Target, the bacterial thiamine biosynthesis protein ThiS: MDLFVNGVKETAEPCTIDQLVARKGLAPGALVVELNQQIIKQEQWSITPLKDGDRLELLSFVGGG

Starting antibody Fv: VH: QVQLVQSGAEVKKPGSSVKVSCKASGGSIRYDAISWVRQAPGQGLEWMGWIIVIAGRTNYAQKFQGRVIITADESSNTAYMELNSLKSEDTAVYYCAKYDIKRISFGRRPSNYDSLIWGQGTMVTVSS VL: DIVLTQTPLSLPVSLGDQASISCRSSQSLLRSDGNNYLHWYLQKPGQSPKLLIYKASNRISGVPDRFSGSGSGTDFTLKISRVEAEDLGVYFCSQEAEDASQTFGAGTKLELK

Folding the sequences together gives this model.
Amino acid sequence: MDLFVNGVKETAEPCTIDQLVARKGLAPGALVVELNQQIIKQEQWSITPLKDGDRLELLSFVGGG
Amino acid sequence: QVQLVQSGAEVKKPGSSVKVSCKASGGSIRYDAISWVRQAPGQGLEWMGWIIVIAGRTNYAQKFQGRVIITADESSNTAYMELNSLKSEDTAVYYCAKYDIKRISFGRRPSNYDSLIWGQGTMVTVSS
Amino acid sequence: DIVLTQTPLSLPVSLGDQASISCRSSQSLLRSDGNNYLHWYLQKPGQSPKLLIYKASNRISGVPDRFSGSGSGTDFTLKISRVEAEDLGVYFCSQEAEDASQTFGAGTKLELK
């Protein structure tokens, strides 16, 4: 499936938000996920599947990654 | 330039609550994280928690879990810290501090420590 | 929980002296990205804290180069090569966790003797 992550198209295997975050090596601590202009709370990441054409904004503060 | 202006000093009795405000000027707090740090007289700094404003997501220091509530109101551009069940040991200056939130650049969180600004502090005195 | 131990708690100096402040962590602050998440703050009397050094050795914009941070893992040092009057105050080290929570050292008061 094709996703847009921070405005950049990428091809991904079917996954949930938490799986995508883990695949990118991102600790969830101070991470914000916006899916299709809607904030998805961390407790919902594991139950939120991604689909073709989905747009994600991955945001954080401080700390390099 | 963005500034953080905090509410005025408060005197409280043990067992009561305090709610300190932190108003940002010069820009929306929507894409900000607001952190709260306190300092007892003559003592060091103690982190209490933060809020990511756009998400309403909070993280609290274990010591304050269950007593602290951090909120933000985008329409008034103001963050709040409420501390309940006050004790004399809660006498301190309470600071808010603000970081910008930015996109993660290809697997790396932003290193934007230069964005950090502090409020002037709010003295809260808890006495009988 | 991570504990930061600063030494000394009080450091009397004359202007122009070199000053050295130690911060020791109960756990390594080195992360997989190769950075140590240890920061240094200065609080002048009557003022809010001010960040000076982030990730052990990086100066914030506008901080003079007489301030330098060093160390890795559990042992960190802040040095001031030539103390000026505006450098007096209390220095705090802090650690930053992955969830952006923080722990502070007890502080080191840099004062004239």

The site centres on the target's Glu57–Leu59 strand and the tail that follows it, Ser60 to Gly65, flanked by Asn6 and the Leu26–Val32 stretch. At the start, CDR-H3 forms backbone hydrogen bonds with Leu58 and Ser60, while VH Ala33, Trp50, Ile52 and Tyr99 and VL Ala100 surround target Phe61.

Numbering is sequential along each chain. Antibody residues are marked VH or VL, and unmarked residues belong to the target. Each variant is built on and compared with the baseline, the best design so far. All structures and effects come from computation, and none is confirmed by experiment.

## Variant 1

Does the VL Ala100→Gly variant show enhanced affinity over the baseline?

Prediction: Yes, enhanced. The CDR-L3 alanine packs on Phe61, whereas glycine only grazes Val62. VH Tyr31 gains a hydrogen bond to Glu34, and VH Asn112 trades its bond to Val62 for one to Gly64. Removing the methyl may give the tail room to settle. This becomes the baseline.

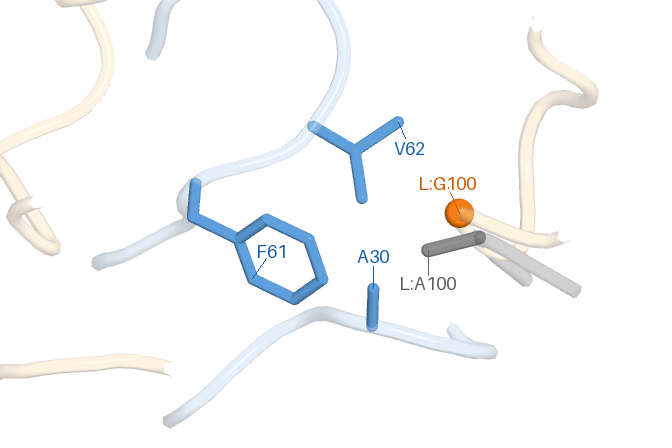
VL Ala100→Gly near Ala30, Phe61 and Val62, with the old side chain gray, the new one orange and target residues blue. The close-ups each come from a single predicted structure, whose polar contacts are dashed; some don't hold up in repeat predictions, and the text doesn't count them.

## Variant 2

Which direction does affinity move with VH Ser105→Ile?

Prediction: Sharply downward. The CDR-H3 serine brushes Gly65, but isoleucine finds no stable contact. The pose shifts, and neighbouring VH Phe106 leaves Lys24 and Leu26. A branched, nonpolar side chain may suit this part of the loop poorly. The baseline stands.

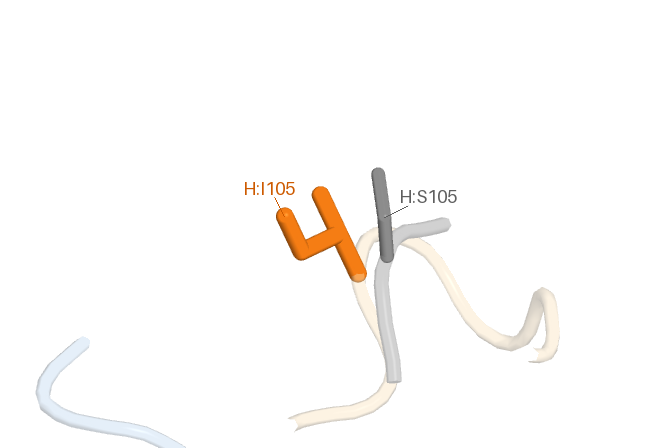
VH Ser105→Ile, with no target residue close enough to show.

## Variant 3

Is VH Tyr99→Val + VH Lys102→Trp a gain or a loss for binding?

Prediction: Seemingly a loss. Valine still packs on Phe61, and tryptophan keeps the backbone bond to Ser60, so its large ring adds no contact. The VH Tyr31 bond to Glu34 disappears, but the local contacts do not explain the decline. Neither change is kept.

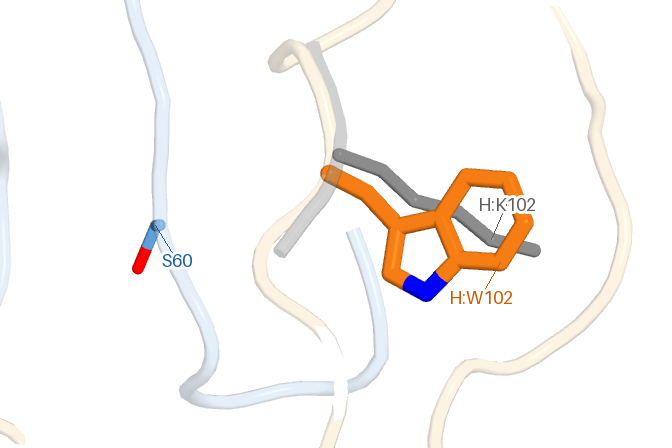
VH Lys102→Trp beside Ser60.

## Variant 4

How does VH Lys102→Phe + VH Ile104→Pro rate as a modification to binding?

Prediction: Very harmful, most likely. In the baseline, VH Lys102 bonds to Ser60, while VH Ile104 bonds to Asn6 and Leu58 and packs against Leu26 and Leu58–Ser60. The variant yields no reliable pose. Proline lacks the backbone NH used in strand pairing, a plausible cause, though phenylalanine may contribute. Both are dropped.

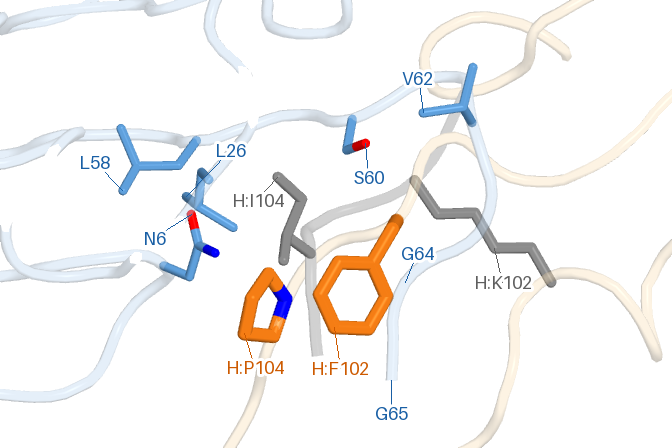
VH Lys102→Phe + VH Ile104→Pro near Asn6, Leu26, Leu58 and Ser60.

## Variant 5

What happens to binding in the VL Gly100→Pro variant?

Prediction: It likely falls steeply. Glycine's light touch on Val62 gives way to no lasting contact. VH Tyr31 loses Glu34 and Leu59, and new contacts with Gly29 do not compensate. CDR-L3 may need glycine's small size or flexibility here, and glycine stays.

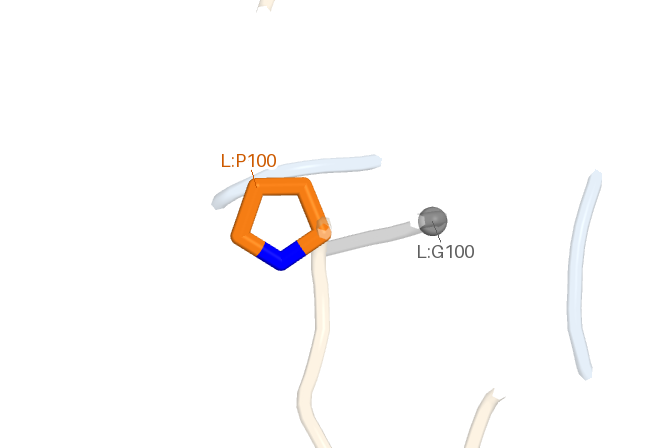
VL Gly100→Pro, with the old binder laid onto the new pose and no target residue in range.

## Variant 6

Does VH Asp100→Val + VH Asn112→Tyr enhance affinity?

Prediction: No, it is greatly diminished. Valine, like aspartate, only skims Ser60 and Phe61. Tyrosine keeps asparagine's bond to the Phe61 backbone and packs on Phe61 and Val62, but gives up the bond and packing with Gly64. Either the added bulk or the lost charge could be responsible. The baseline is unchanged.

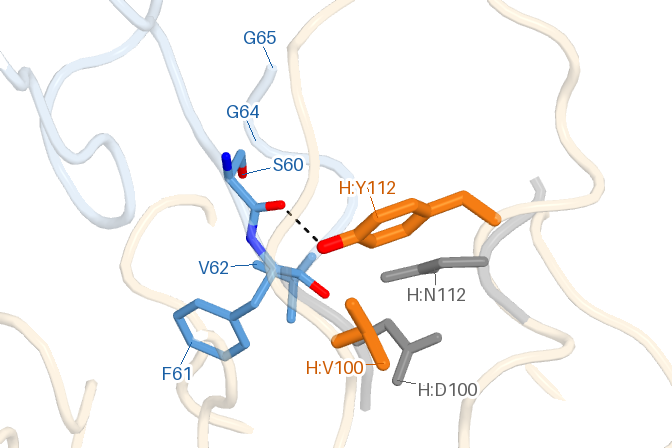
VH Asp100→Val + VH Asn112→Tyr along Ser60–Val62, Gly64 and Gly65.

## Variant 7

Which way does affinity move with VH Trp50→Met + VH Ile52→Leu?

Prediction: Far downward. The original CDR-H2 pair covers Ala30 and Phe61, with isoleucine also reaching Val32. Leucine retains only Phe61, which methionine hardly reaches. The pose shifts, and VH Arg57 loses backbone bonds to Pro28 and Gly29. Shape seems to matter here beyond hydrophobicity. Both changes are discarded.

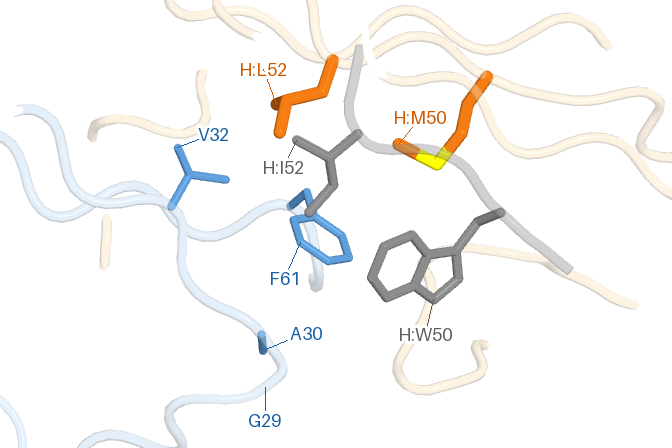
VH Trp50→Met + VH Ile52→Leu near Gly29, Ala30, Val32 and Phe61.

## Variant 8

Would you call VH Asn112→Asp a gain or a loss for binding?

Prediction: Seemingly a loss. Asparagine bonds to the backbones of Phe61 and Gly64, while aspartate merely grazes Val62. A carboxylate cannot donate a hydrogen bond as the amide can, and its charge may be unwelcome near backbone carbonyls. Asparagine stays.

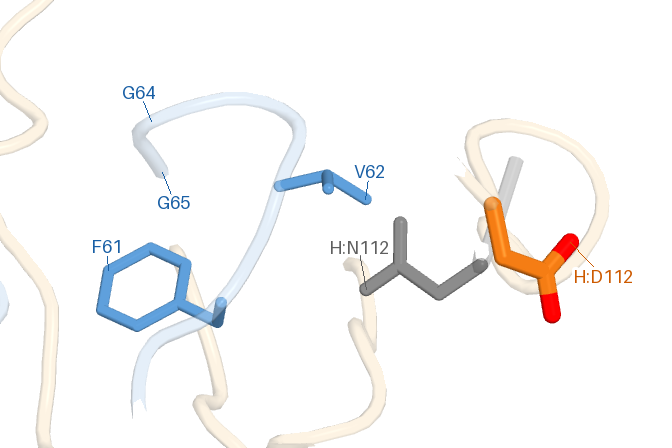
VH Asn112→Asp near Phe61, Val62, Gly64 and Gly65.

## Variant 9

How would you rate VH Ala33→Trp for binding?

Prediction: Strongly harmful, most likely. The CDR-H1 alanine packs on Phe61, and tryptophan adds Val62. However, VH Trp50 and VH Ile52 both lose Ala30, and the latter also loses Val32. The large ring probably crowds the pocket and pushes the target off CDR-H2. Alanine is retained.

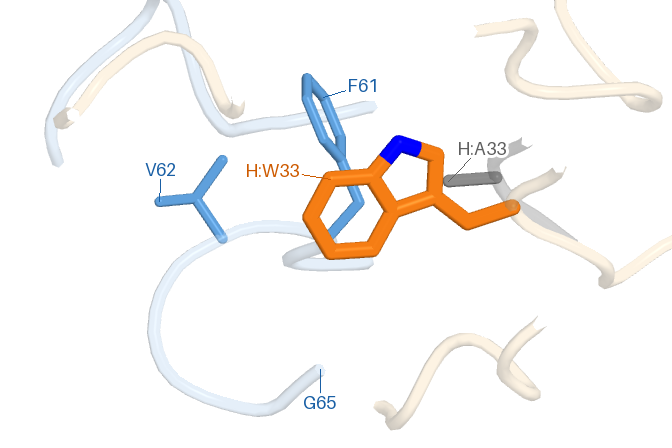
VH Ala33→Trp near Phe61, Val62 and Gly65.

## Variant 10

What happens to binding with VH Tyr99→Glu + VH Ser105→Asn?

Prediction: It likely goes up. Glutamate packs on Phe61 as tyrosine does, and asparagine, like serine, just brushes Gly65. VL Glu96 regains Val62, while VH Asn112 loses its bonds to Phe61 and Gly64. These contacts do not account for the gain, and neither change can be credited alone. Both enter the baseline.

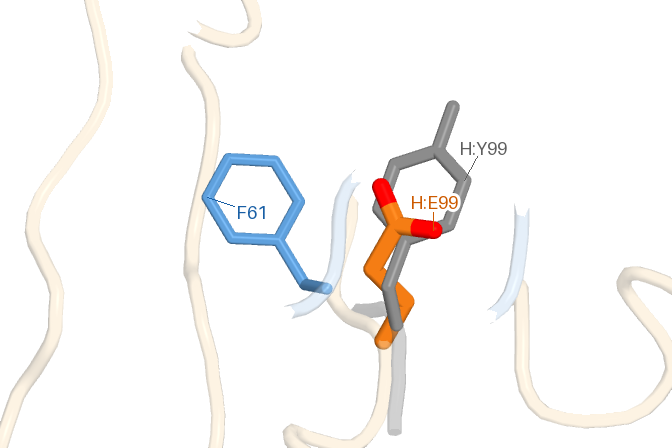
VH Tyr99→Glu beside Phe61.

## Variant 11

Does the VH Arg109→Ile variant show enhanced affinity?

Prediction: No, diminished. Arginine has no steady partner in the baseline, and isoleucine packs on Gly65. Yet VH Ser111 loses Gly64, and VH Tyr113 loses both Gly63 and Gly64, suggesting that the new contact disturbs the hold on the tail. Arginine stays.

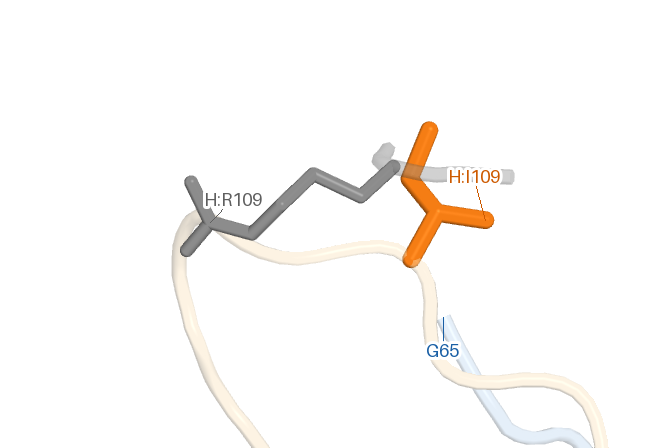
VH Arg109→Ile beside Gly65.

## Variant 12

Which direction does affinity take with VH Ile101→Asn + VH Lys102→Phe?

Prediction: Steeply downward. The baseline isoleucine packs on Leu59 and Ser60, and lysine bonds to Ser60 through its backbone. With both replaced, no trustworthy pose emerges. A polar amide may suit this nonpolar patch poorly, but the phenylalanine, shared with variant 4, is also suspect. Neither is kept.

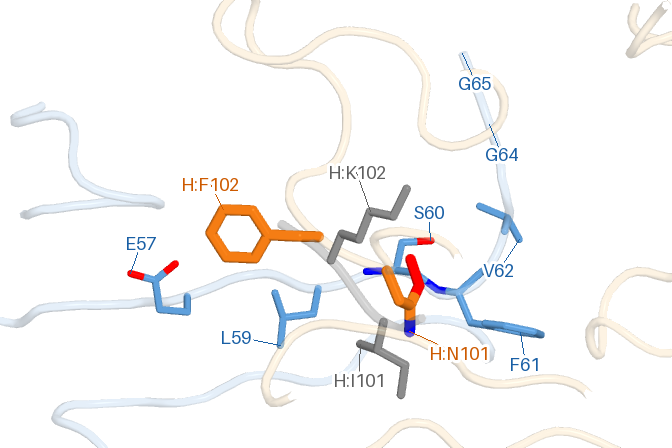
VH Ile101→Asn + VH Lys102→Phe near Glu57 and Leu59–Val62.

## Variant 13

In your view, is VH Ile101→Leu + VL Ile60→Ala a gain or a loss for binding?

Prediction: Seemingly a gain. Leucine keeps Ser60 and reaches Val32 in place of Leu59, which VH Arg103 also stops touching. VL position 60, in CDR-L2, has no steady target contact in either form. Leucine's fit is the more direct explanation, though it is not tested alone. Both changes carry forward.

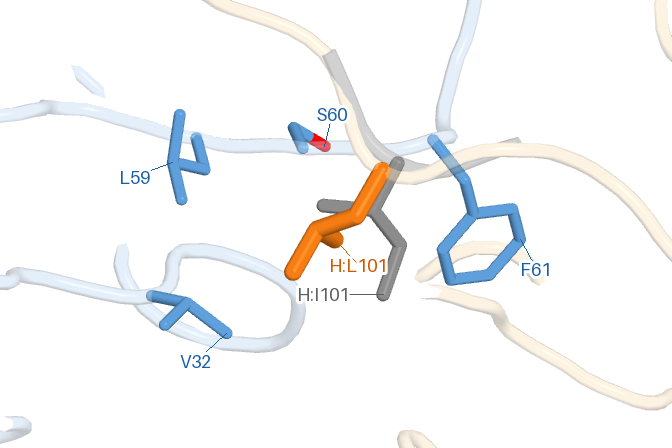
VH Ile101→Leu among Val32, Leu59, Ser60 and Phe61.

## Variant 14

How does VH Leu101→Val + VH Ser111→Asp rate for binding?

Prediction: Very harmful, most likely. The shorter valine gives up Val32 for Leu59. Serine packs on Gly64 and bonds to the Gly65 backbone, whereas aspartate holds neither. VH Asn105 also loses its backbone bond to Gly65, and VL Lys55 releases Gly63, so the tail appears to loosen. The baseline stands.

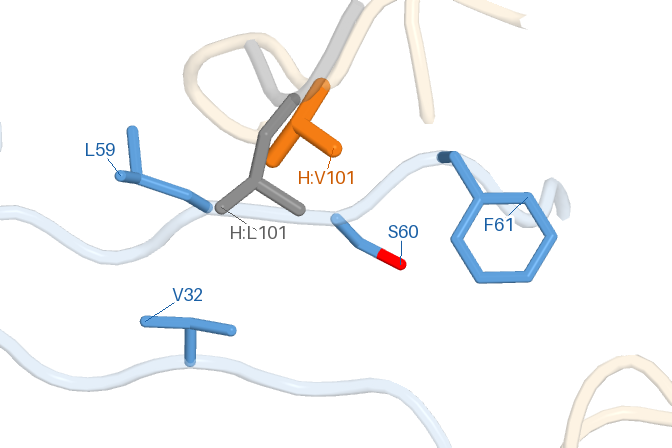
VH Leu101→Val among Val32, Leu59, Ser60 and Phe61.

## Variant 15

What happens to binding with VH Phe106→Val + VH Ser111→Asp?

Prediction: It likely goes down. Phenylalanine packs on Lys24 and Leu26, while valine scarcely reaches Lys24. Aspartate again forfeits serine's bond to Gly65, and VH Asn105 switches from Gly65 to Lys24. The chain-end carboxylate of Gly65 may repel aspartate, though the smaller side chain at VH 106 could also matter. Both are dropped.

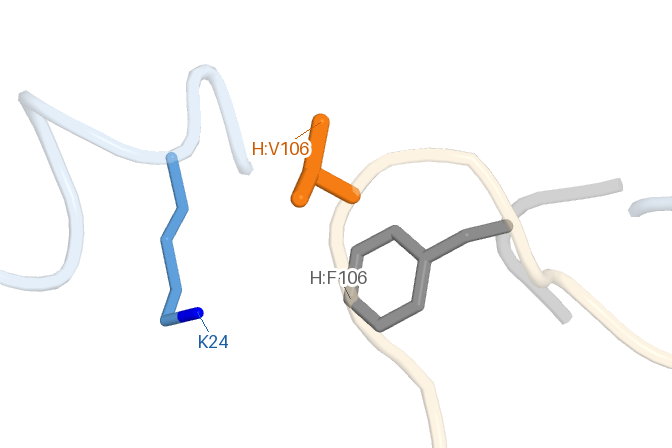
VH Phe106→Val near Lys24, with the old binder laid onto the new pose.

## Variant 16

Does VH Glu99→Tyr + VL Gly100→Ala enhance affinity over the baseline?

Prediction: No, it is much diminished. Both changes restore starting residues. Tyrosine adds Val62 to glutamate's Phe61 contact, and alanine packs on Phe61 where glycine only grazes it. But VH Trp50 and VH Ile52 lose Ala30, as in variant 9, again suggesting crowding around Phe61. The baseline holds.

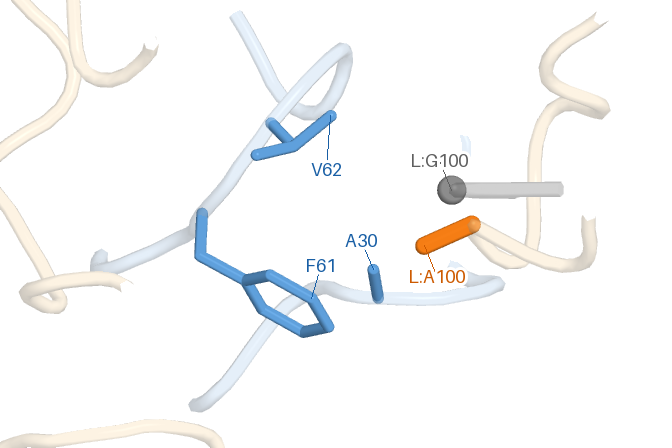
VL Gly100→Ala near Ala30, Phe61 and Val62.

## What the target wants

The best design is variant 13: VH: QVQLVQSGAEVKKPGSSVKVSCKASGGSIRYDAISWVRQAPGQGLEWMGWIIVIAGRTNYAQKFQGRVIITADESSNTAYMELNSLKSEDTAVYYCAKEDLKRINFGRRPSNYDSLIWGQGTMVTVSS VL: DIVLTQTPLSLPVSLGDQASISCRSSQSLLRSDGNNYLHWYLQKPGQSPKLLIYKASNRASGVPDRFSGSGSGTDFTLKISRVEAEDLGVYFCSQEAEDGSQTFGAGTKLELK

It carries VH Tyr99→Glu + VH Ile101→Leu + VH Ser105→Asn + VL Ile60→Ala + VL Ala100→Gly. It is predicted to bind far better than the start, with a confidently modelled interface.

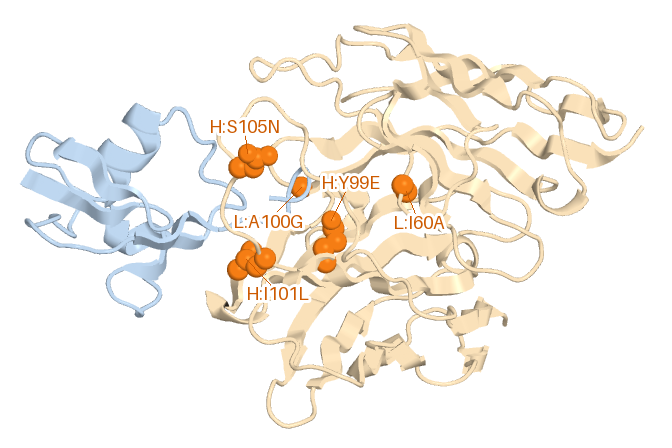
The final complex, with the target pale blue, the binder pale orange and changed side chains as orange spheres.

The predictions favor a snug, uncrowded pocket for Phe61: small residues at VH 33 and VL 100, with VH Trp50 and VH Ile52 also covering Ala30. Glutamate at VH 99 and leucine at VH 101, reaching Val32, belong to the favored combination, although neither is tested alone.

Along the strand, the favored design keeps the backbone bonds of VH Lys102 and VH Ile104, a salt bridge from VH Arg103 to Glu57, and the ring of VH Phe106 against Lys24 and Leu26. Near the glycine tail, it uses small, neutral, polar residues at VH 105, 111 and 112.

The predictions disfavor added bulk around Phe61, proline at VL 100, isoleucine at VH 105 or 109, and aspartate at VH 112. On the evidence of paired changes only, they also argue against aromatic rings at VH 102, proline at VH 104 and aspartate at VH 111.